# Side-chain changes in a minibinder against a DUF192 domain-containing protein

The target was a DUF192 domain-containing protein from Gammaproteobacteria: MIMRILLLIFVTISVNANTNFIEANIGTKELMLEVANTQALRSKGLMDVKELNEDRGMIFFWPGAARRCMWMKDTYIELSVAFINREKKIVEIFDLEPENLESVCSSSRDIIAAIEMNKGWFSKNDIELLSKVELP

The starting design was a minibinder of 67 residues: RYFRLDGDIEFDDSEFGAFNPDWLAELADEDTEEEAIELGRELFSEEDFEDFLAAYDRIREILAAAQ

Modelled complex:
């Protein structure tokens, strides 16, 4: 009996110039984040995404510091969000309910970015408030 | 309940129903009207799109009055 291993090399052409990823660190924990740095990318967020691998997520960037709101329109996976101030510190963490159109907003007006990960990722990795986010 | 991205304007979410006023304000600030309408067409069903347009127009009125 000859077993043929179909090596499907997804040459995942990481070549899509419009899909940007960055590597970030929070303490000793490494994250691979898709970047949402335009209004269209932020609006879409993780809409229609079926799953995220454990240490993968999305980072949302805004052009300035303000109070920021997240919603879960057409977003079916369970997520947690960390809001990041201009000192690049996590100041607020919330769980996000799938498909909930009601916004979850920061209390701080100093938010420049947000990171979305699978629900519970921050707690599981012992990420505390005021943890610094290291970006390239 | 919601605040504008770059200021202290407070939106009453009861006025916007299921549409997020902070998101609408981002559209009005960052995109042309044509770009914002096209994005709304992508995100909303045919049934909800007219309501989106009304909400988007309302946000633009509020922002213009605040300037």
């Amino acid at each position: 009996m000859i077993m043929r291993i179909l090596l499907l090399i997804f040459v995942t052409i990481s070549v899509n110039a419009n899909t940007n990823f960055i590597e970030a660190n929070i303490g000793t924990k490494e994250l691979m984040l898709e970047v949402a740095n335009t209004q269209a990318l932020r609006s879409k967020g993780l809409m229609d995404v079926k799953e995220l691998n454990e240490d993968r997520g999305m980072i949302f960037f805004w052009p300035g510091a303000a109070r920021r709101c997240m919603w879960m329109k057409d977003t079916y996976i369970e997520l947690s969000v960390a809001f990041i101030n201009r000192e690049k510190k996590i100041v607020e963490i919330f769980d996000l309910e799938p498909e909930n159109l009601e916004s979850v907003c920061s209390s701080s007006r100093d938010i420049i970015a947000a990171i979305e990960m699978n629900k519970g990722w921050f707690s599981k990795n012992d990420i505390e408030l005021l943890s610094k986010v290291e970006l390239p | 309940r919601y605040f504008r991205l770059d200021g202290d304007i407070e939106f009453d979410d009861s006025e916007f129903g299921a549409f997020n006023p902070d998101w609408l304000a981002e559209l009005a600030d960052e995109d042309t009207e044509e770009e914002a309408i096209e994005l709304g067409r992508e995100l909303f069903s045919e049934e909800d799109f007219e309501d989106f347009l009304a909400a988007y127009d309302r946000i633009r009125e509020i922002l213009a009055a605040a300037q």

The site on the target comprised a helical stretch (Q39, A40, R42, S43 and K44), the strand residue W62, and loop residues M47, P63, R67, C69, W71, K73, D74, L101, E102, S103, C105 and R109. All structures and binding outcomes here were computed, not measured. Each variant was made from, and compared with, the best design up to that point, called the working design.

## 1. E42G and F44D

The first variant replaced binder E42 in helix 2 with glycine and the loop residue F44 with aspartate. Their original contacts were unknown, because the starting design could not be placed reliably on the target. The variant was predicted to bind worse and was dropped. Its placement was also uncertain, so contacts offered no explanation.

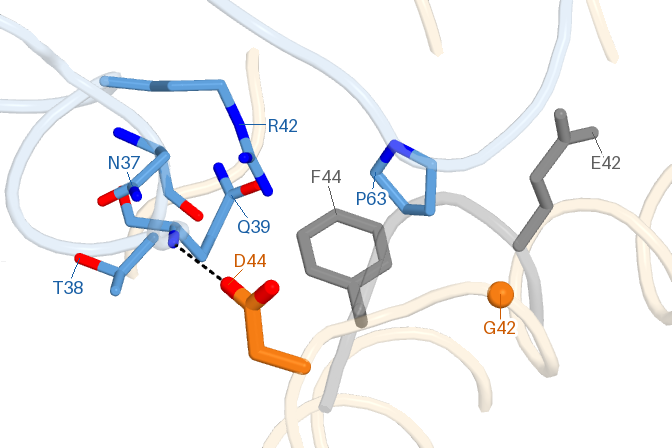
E42G and F44D, with the old binder laid onto the new pose, showing old side chains in gray, new ones in orange and target N37, T38, Q39, R42 and P63 in blue. Each close-up shows one of several predicted models, with close polar atoms joined by dashes; the text follows the consensus of the predictions, so the two can differ.

## 2. D48E and D51Q

Two aspartates in binder helix 3, neither with known contacts, were replaced: D48 by glutamate and D51 by glutamine. The pair was expected to enhance affinity, and the variant became the working design. The binder now had a credible position, with E48 forming a salt bridge to target K73 and Q51 making no consistent contact. Glutamate's longer reach may have helped, although neither change was tested alone.

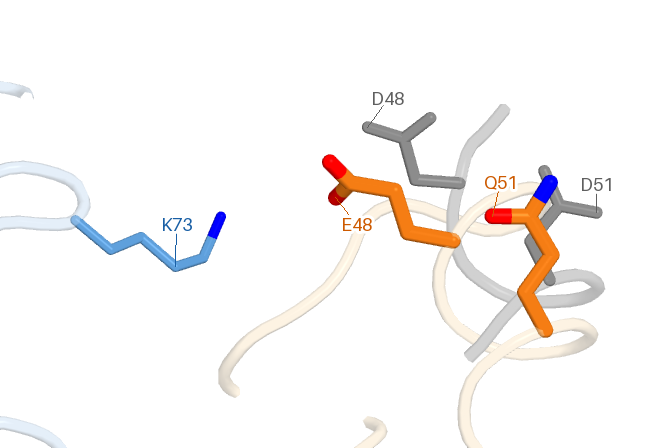
D48E and D51Q, shown with target K73.

## 3. L27V

Binder L27 in helix 1, which rested against target Q39, was shortened to valine. This variant was predicted to bind far better, and the change was carried forward.

V27 still touched target Q39, but the binder shifted. Its N20 gained packing against target W71 and a hydrogen bond to the L101 backbone, while its D22 exchanged a salt bridge with target R67 for a hydrogen bond to S103. Binder L39 and L43 left target Q39 and M47, respectively. The smaller side chain probably allowed the whole interface to settle into a better fit.

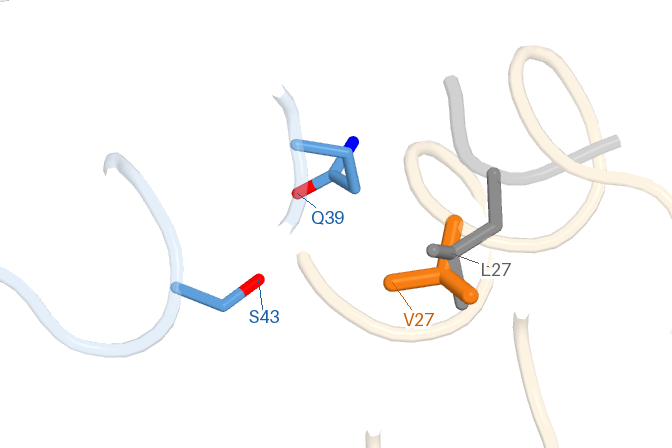
L27V beside target Q39 and S43.

## 4. D8Q and E26R

Binder D8, a loop residue paired with target R109, became glutamine, and E26 in helix 1 became arginine. E26 had formed a salt bridge with target R42, hydrogen-bonded to Q39 and W62, and lain against Q39. The changes were predicted to be highly damaging and were discarded. No dependable binding position remained. Both removed an acid facing a target arginine, and the new positive charge may also have repelled target R42.

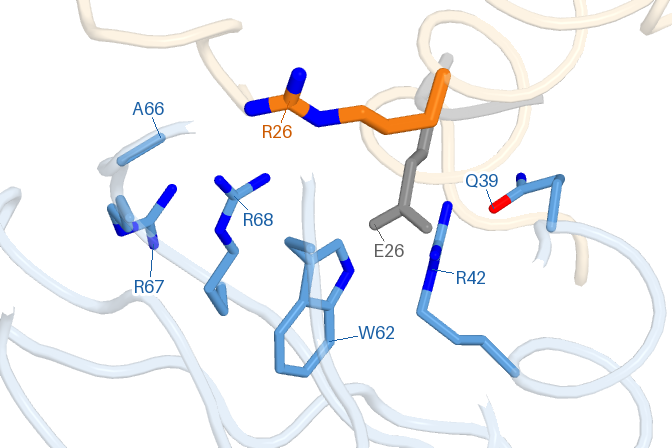
E26R with target Q39, R42, W62 and the stretch from A66 to R68.

## 5. D13S

Serine replaced binder D13, a loop residue with no persistent target contact. The variant was superior by the score, and D13S joined D48E, D51Q and L27V in the working design. S13 only grazed target E102. Removing a negative charge near that glutamate may have eased repulsion, but so faint a contact explained little.

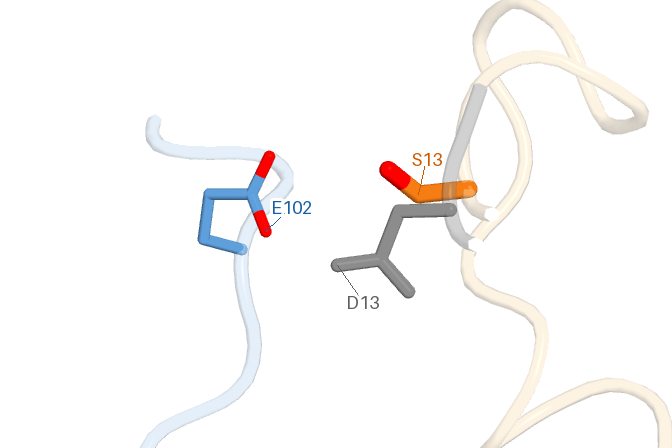
D13S near target E102.

## 6. N20D and L43I

Binder loop residue N20, which lay against target W71 and hydrogen-bonded to S103 and the L101 backbone, became aspartate. Binder L43 in helix 2, which touched target S43 and K44, became isoleucine. Together they were expected to reduce affinity sharply, and neither was kept.

D20 retained only the bond to target S103, and I43 sat against target M47 and W71. The binder shifted, its D22 trading target S103 for R67, its D8 leaving target R109 and its E26 losing the hydrogen bond to target Q39. Either change could have driven this rearrangement.

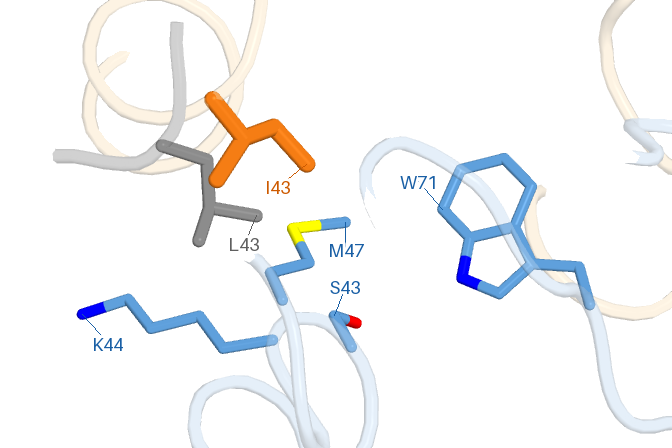
L43I among target S43, K44, M47 and W71.

## 7. F19I and E30P

Isoleucine replaced binder F19, a loop residue leaning on target K73. Proline replaced E30 in helix 1, which had formed a salt bridge with target R42 and touched P63. The variant was predicted to bind far worse and was set aside. Neither new residue held a contact, and both the salt bridge from binder D8 to target R109 and the hydrogen bond from binder E26 to target Q39 disappeared. Proline, which lacks a backbone NH, may also have disturbed the helix.

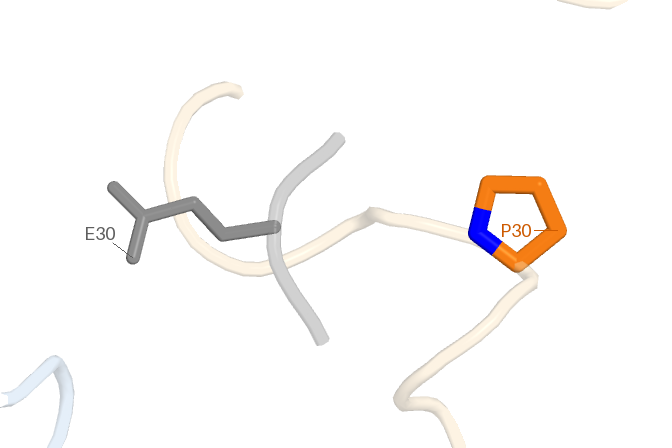
E30P, with the old binder laid onto the new pose and no target residue close enough to draw.

## 8. N20D and E26Y

This variant put aspartate at binder N20, the partner of target W71, L101 and S103, and tyrosine at binder E26, the partner of target Q39, R42 and W62. It was far inferior by the score, leaving the working design unchanged. The binder could no longer be positioned with confidence, plausibly because separate polar anchors had been disturbed at once.

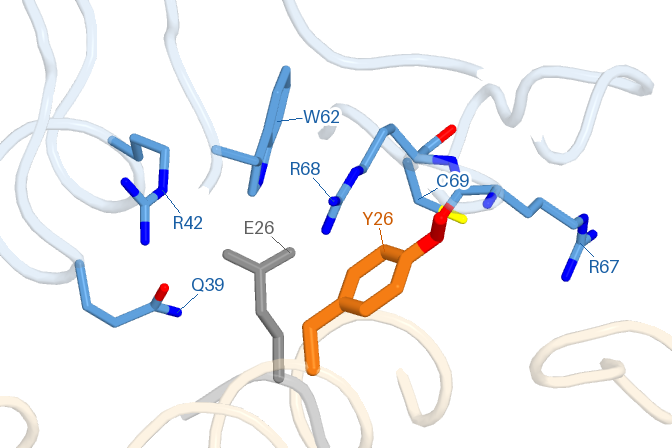
E26Y with target Q39, R42, W62, R67, R68 and C69.

## 9. R1L

The binder's N-terminal R1, which lay near the similarly charged target R67, became leucine. The change was predicted to be damaging and was not retained. L1 made no lasting contact. Removing a like-charge pairing would ordinarily seem helpful, so the contacts did not explain this result.

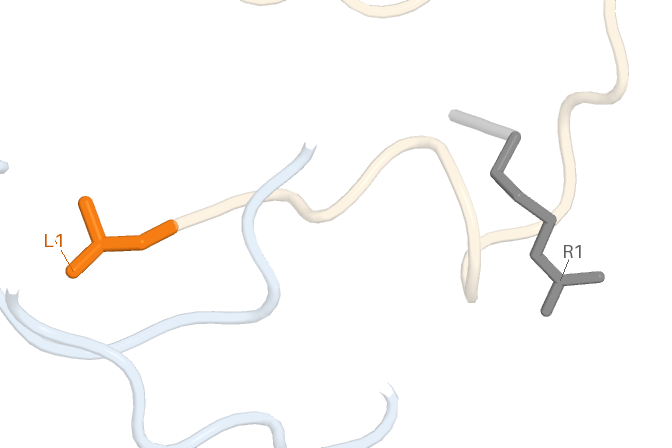
R1L, with the old binder laid onto the new pose and no target residue within drawing range.

## 10. E26V

Binder E26 alone was changed to valine, removing the carboxylate that engaged target Q39, R42 and W62. A large reduction in affinity was expected, and glutamate stayed. The variant had no reliable bound arrangement. Valine's side chain offers neither charge nor hydrogen bonding, which suggested that these polar interactions helped hold the binder in place.

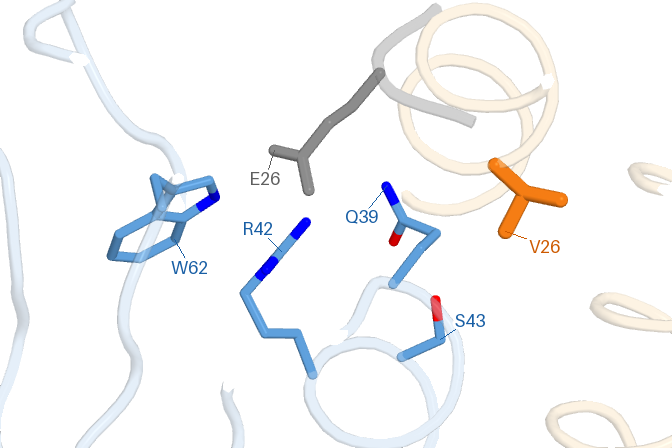
E26V laid onto the earlier design's pose, with target Q39, R42, S43 and W62.

## 11. E30A

One helical turn further along, binder E30, which paired with target R42 and rested on P63, was trimmed to alanine. The variant was predicted to bind far worse and was rejected. Its position on the target became uncertain. Because alanine suits helices, the loss of glutamate's contacts was a likelier cause than a damaged fold. Target R42 appeared to need both binder E26 and E30.

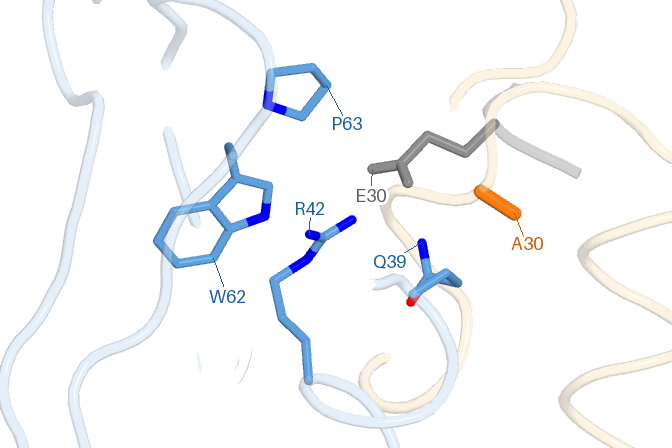
E30A laid onto the earlier design's pose, with target Q39, R42, W62 and P63.

## 12. D8K and V27F

Lysine replaced binder D8, the salt-bridge partner of target R109, and phenylalanine replaced binder V27, which touched target Q39. The combination was predicted to be severely damaging and was dropped.

K8 found no stable partner. F27 still met target Q39, but the binder moved. Its N20 left target W71 and lost its hydrogen bonds to L101 and S103, instead resting against C69 and S103, while its D22 returned to target R67. Added bulk may have undone the fit seen with valine, although the charge reversal could also have contributed.

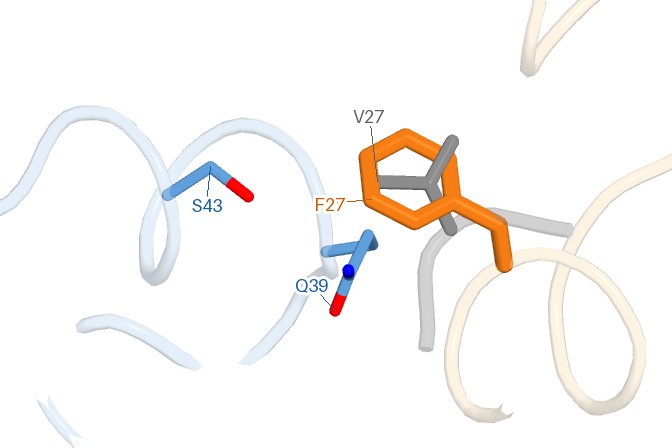
V27F beside target Q39 and S43.

## 13. W23F and D31N

Binder W23 in helix 1, which lay against target S43 and W71 and hydrogen-bonded to S43, became phenylalanine. Binder D31, a loop residue touching target Q39, became asparagine. By the score, the variant was far inferior, and it was not kept.

F23 preserved the packing but, lacking the indole NH, lost the hydrogen bond. Target Q39 gained a hydrogen bond with binder N31 and contact with E30, while losing its hydrogen bond with binder E26 and contact with V27. The new interactions apparently did not repay the losses, though neither change could be singled out.

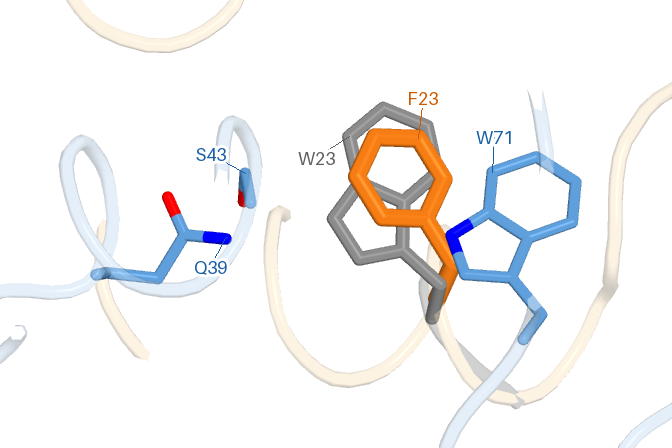
W23F with target Q39, S43 and W71.

## 14. E26L and D31Q

Leucine took the place of binder E26, which engaged target Q39, R42 and W62, and glutamine that of binder D31, also a neighbour of target Q39. The pair was expected to reduce affinity greatly and was discarded. No trustworthy placement emerged. Given the result with valine, a nonpolar residue at position 26 may have been sufficient cause, leaving the effect of D31Q unknown.

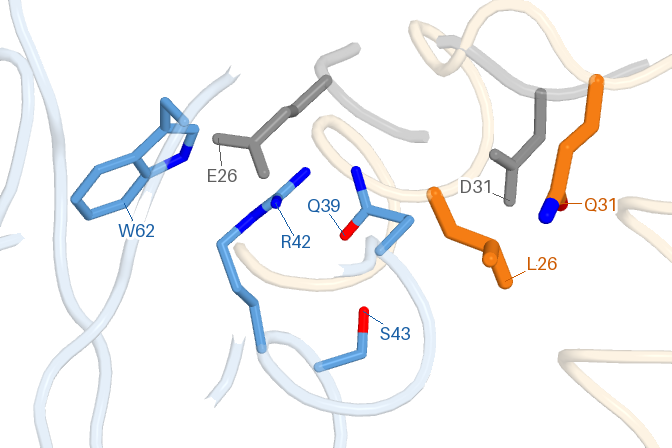
E26L and D31Q laid onto the earlier design's pose, with target Q39, R42, S43 and W62.

## 15. E26Y

Tyrosine was introduced on its own at binder E26, the polar partner of target Q39, R42 and W62. Predicted binding was far worse, so the working design stood. Y26 lay against target Q39 and W62 but reproduced neither the hydrogen bonds nor the salt bridge. Binder E30 also lost its bridge to target R42, and binder D22 and V27 parted from target C69 and Q39, respectively. Aromatic packing seemed a poor substitute for the carboxylate's network.

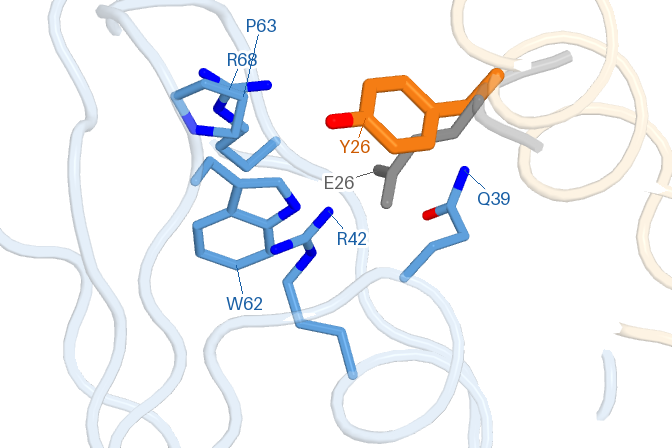
E26Y among target Q39, R42, W62, P63 and R68.

## 16. D22Q and W23M

In helix 1, binder D22, which touched target C69 and hydrogen-bonded to S103, became glutamine. Its neighbour W23, the partner of target S43 and W71, became methionine. These changes were predicted to be very damaging and were not carried forward.

Q22 stayed on target C69 but bonded to the R67 backbone, while M23 touched target C69 and W71 and no longer S43. In the shifted complex, binder E26 paired with target R68, and binder N20 lost its hydrogen bonds and its packing on target W71. The two flexible side chains probably failed to hold the earlier alignment.

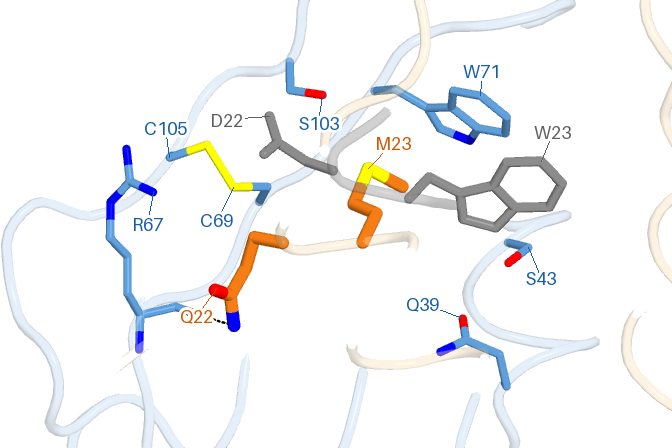
D22Q and W23M with target residues including S43, R67, C69, W71 and S103.

## 17. W23F and E26N

Phenylalanine replaced binder W23, which contacted target S43 and W71, and asparagine replaced binder E26, which contacted target Q39, R42 and W62. The variant was predicted to bind much worse and was set aside. F23 touched only target W71. N26 made hydrogen bonds to target Q39, including through its backbone, but did not engage R42 or W62. Binder D8 and V27 also lost their partners. A shorter, neutral amide seemed unable to stand in for glutamate, though W23F may have shared the cost.

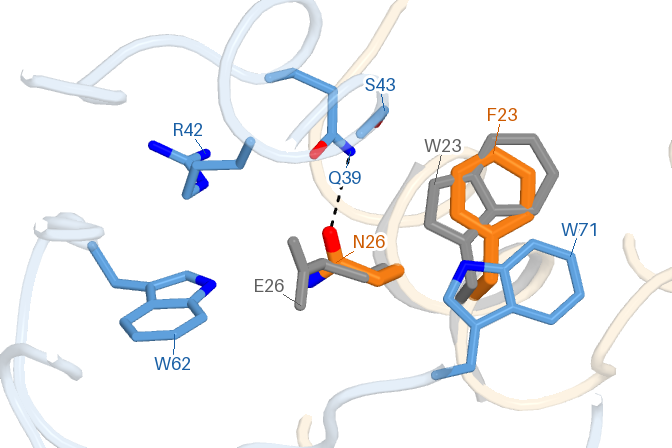
W23F and E26N with target Q39, R42, S43, W62 and W71.

## 18. N20S

Serine replaced binder N20, which sat against target W71 and hydrogen-bonded to S103 and the L101 backbone. The variant was inferior by the score, and asparagine was retained. S20 kept the interactions with target W71 and S103 but lost the bond to L101, probably because it was too short to reach.

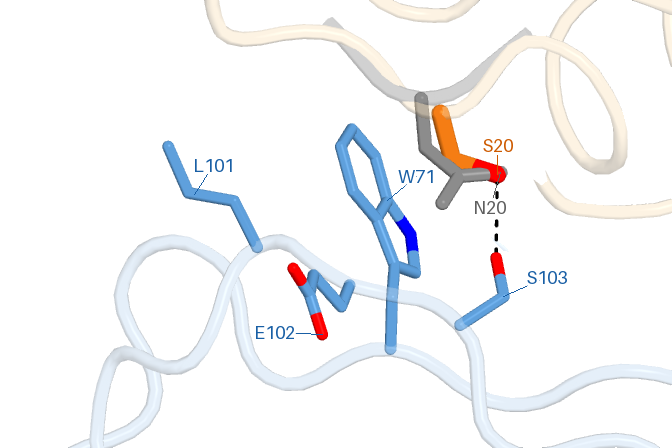
N20S with target W71, L101, E102 and S103.

## 19. N20D

Binder N20, with the same contacts to target W71, L101 and S103, was changed to aspartate alone. This was expected to reduce affinity substantially, and the change was rejected.

Of those contacts, only the bond to target S103 survived. The binder shifted, gaining salt bridges from its D22 to target R67 and from its E42 to target K44. It lost the hydrogen bonds from D22 to target S103 and from E26 to target Q39, along with W23's packing on target S43. Aspartate resembles asparagine in shape but cannot donate a side-chain hydrogen bond to a backbone carbonyl. Its added charge may explain why it fared worse than serine, which also lost the bond to target L101.

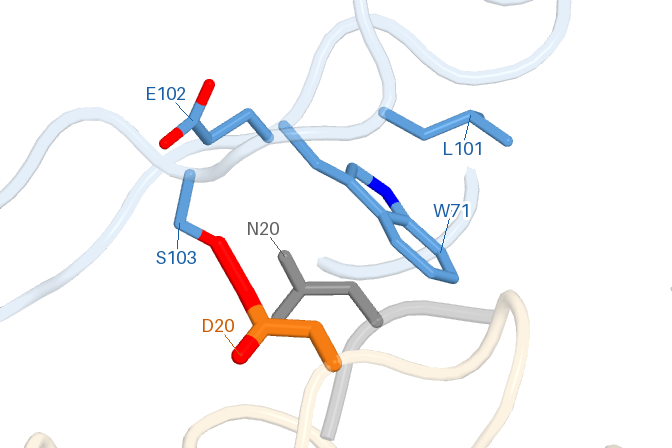
N20D with target W71, L101, E102 and S103.

## The final design and what the predictions favor

The best design was variant 5, which carried D13S, L27V, D48E and D51Q and was predicted to bind far better than the start, with a confidently modelled interface.

Its sequence was: RYFRLDGDIEFDSSEFGAFNPDWLAEVADEDTEEEAIELGRELFSEEEFEQFLAAYDRIREILAAAQ

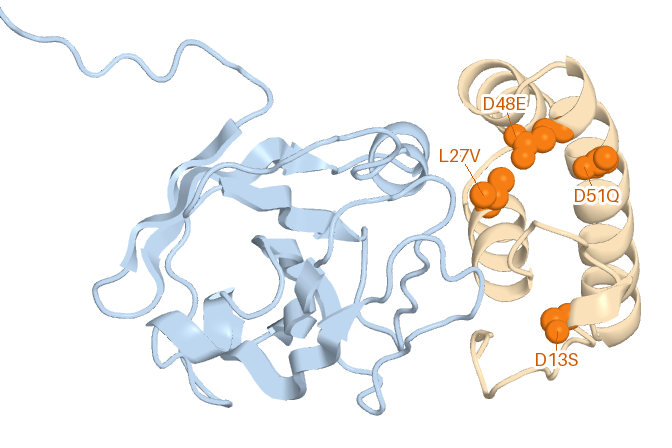
The whole final complex, with the target in pale blue, the binder in pale orange and the side chains that differ from the start as orange spheres.

The predictions favor a binder that presents two glutamates, E26 and E30, from one helix face to target R42, with E26 also hydrogen-bonding to target Q39 and W62. They favor a neutral amide at binder position 20, able to lie against target W71 while bonding to S103 and the L101 backbone. Against target Q39, a compact valine at binder position 27 is preferred to leucine. Single changes support each of these preferences, as well as serine over aspartate at position 13 and arginine over leucine at position 1, for less evident reasons.

Other preferences rest on paired changes and are less certain. These include binder W23 for packing on target W71 and bonding to S43, binder D22 for target S103, an acid at binder position 8 for target R109, and binder F19 and E48 around target K73. Binder L39 and L43 add nonpolar packing along the target helix, and binder F44 does so at target K73.

The predictions argue against nonpolar or aromatic replacements for binder E26, removal of the acid at position 30, a negative charge at position 20, and probably bulk at position 27. An extra salt bridge is no guarantee of improvement: every variant that restored the one between binder D22 and target R67 had shifted, lost the bond to the target L101 backbone, and was predicted to bind far worse.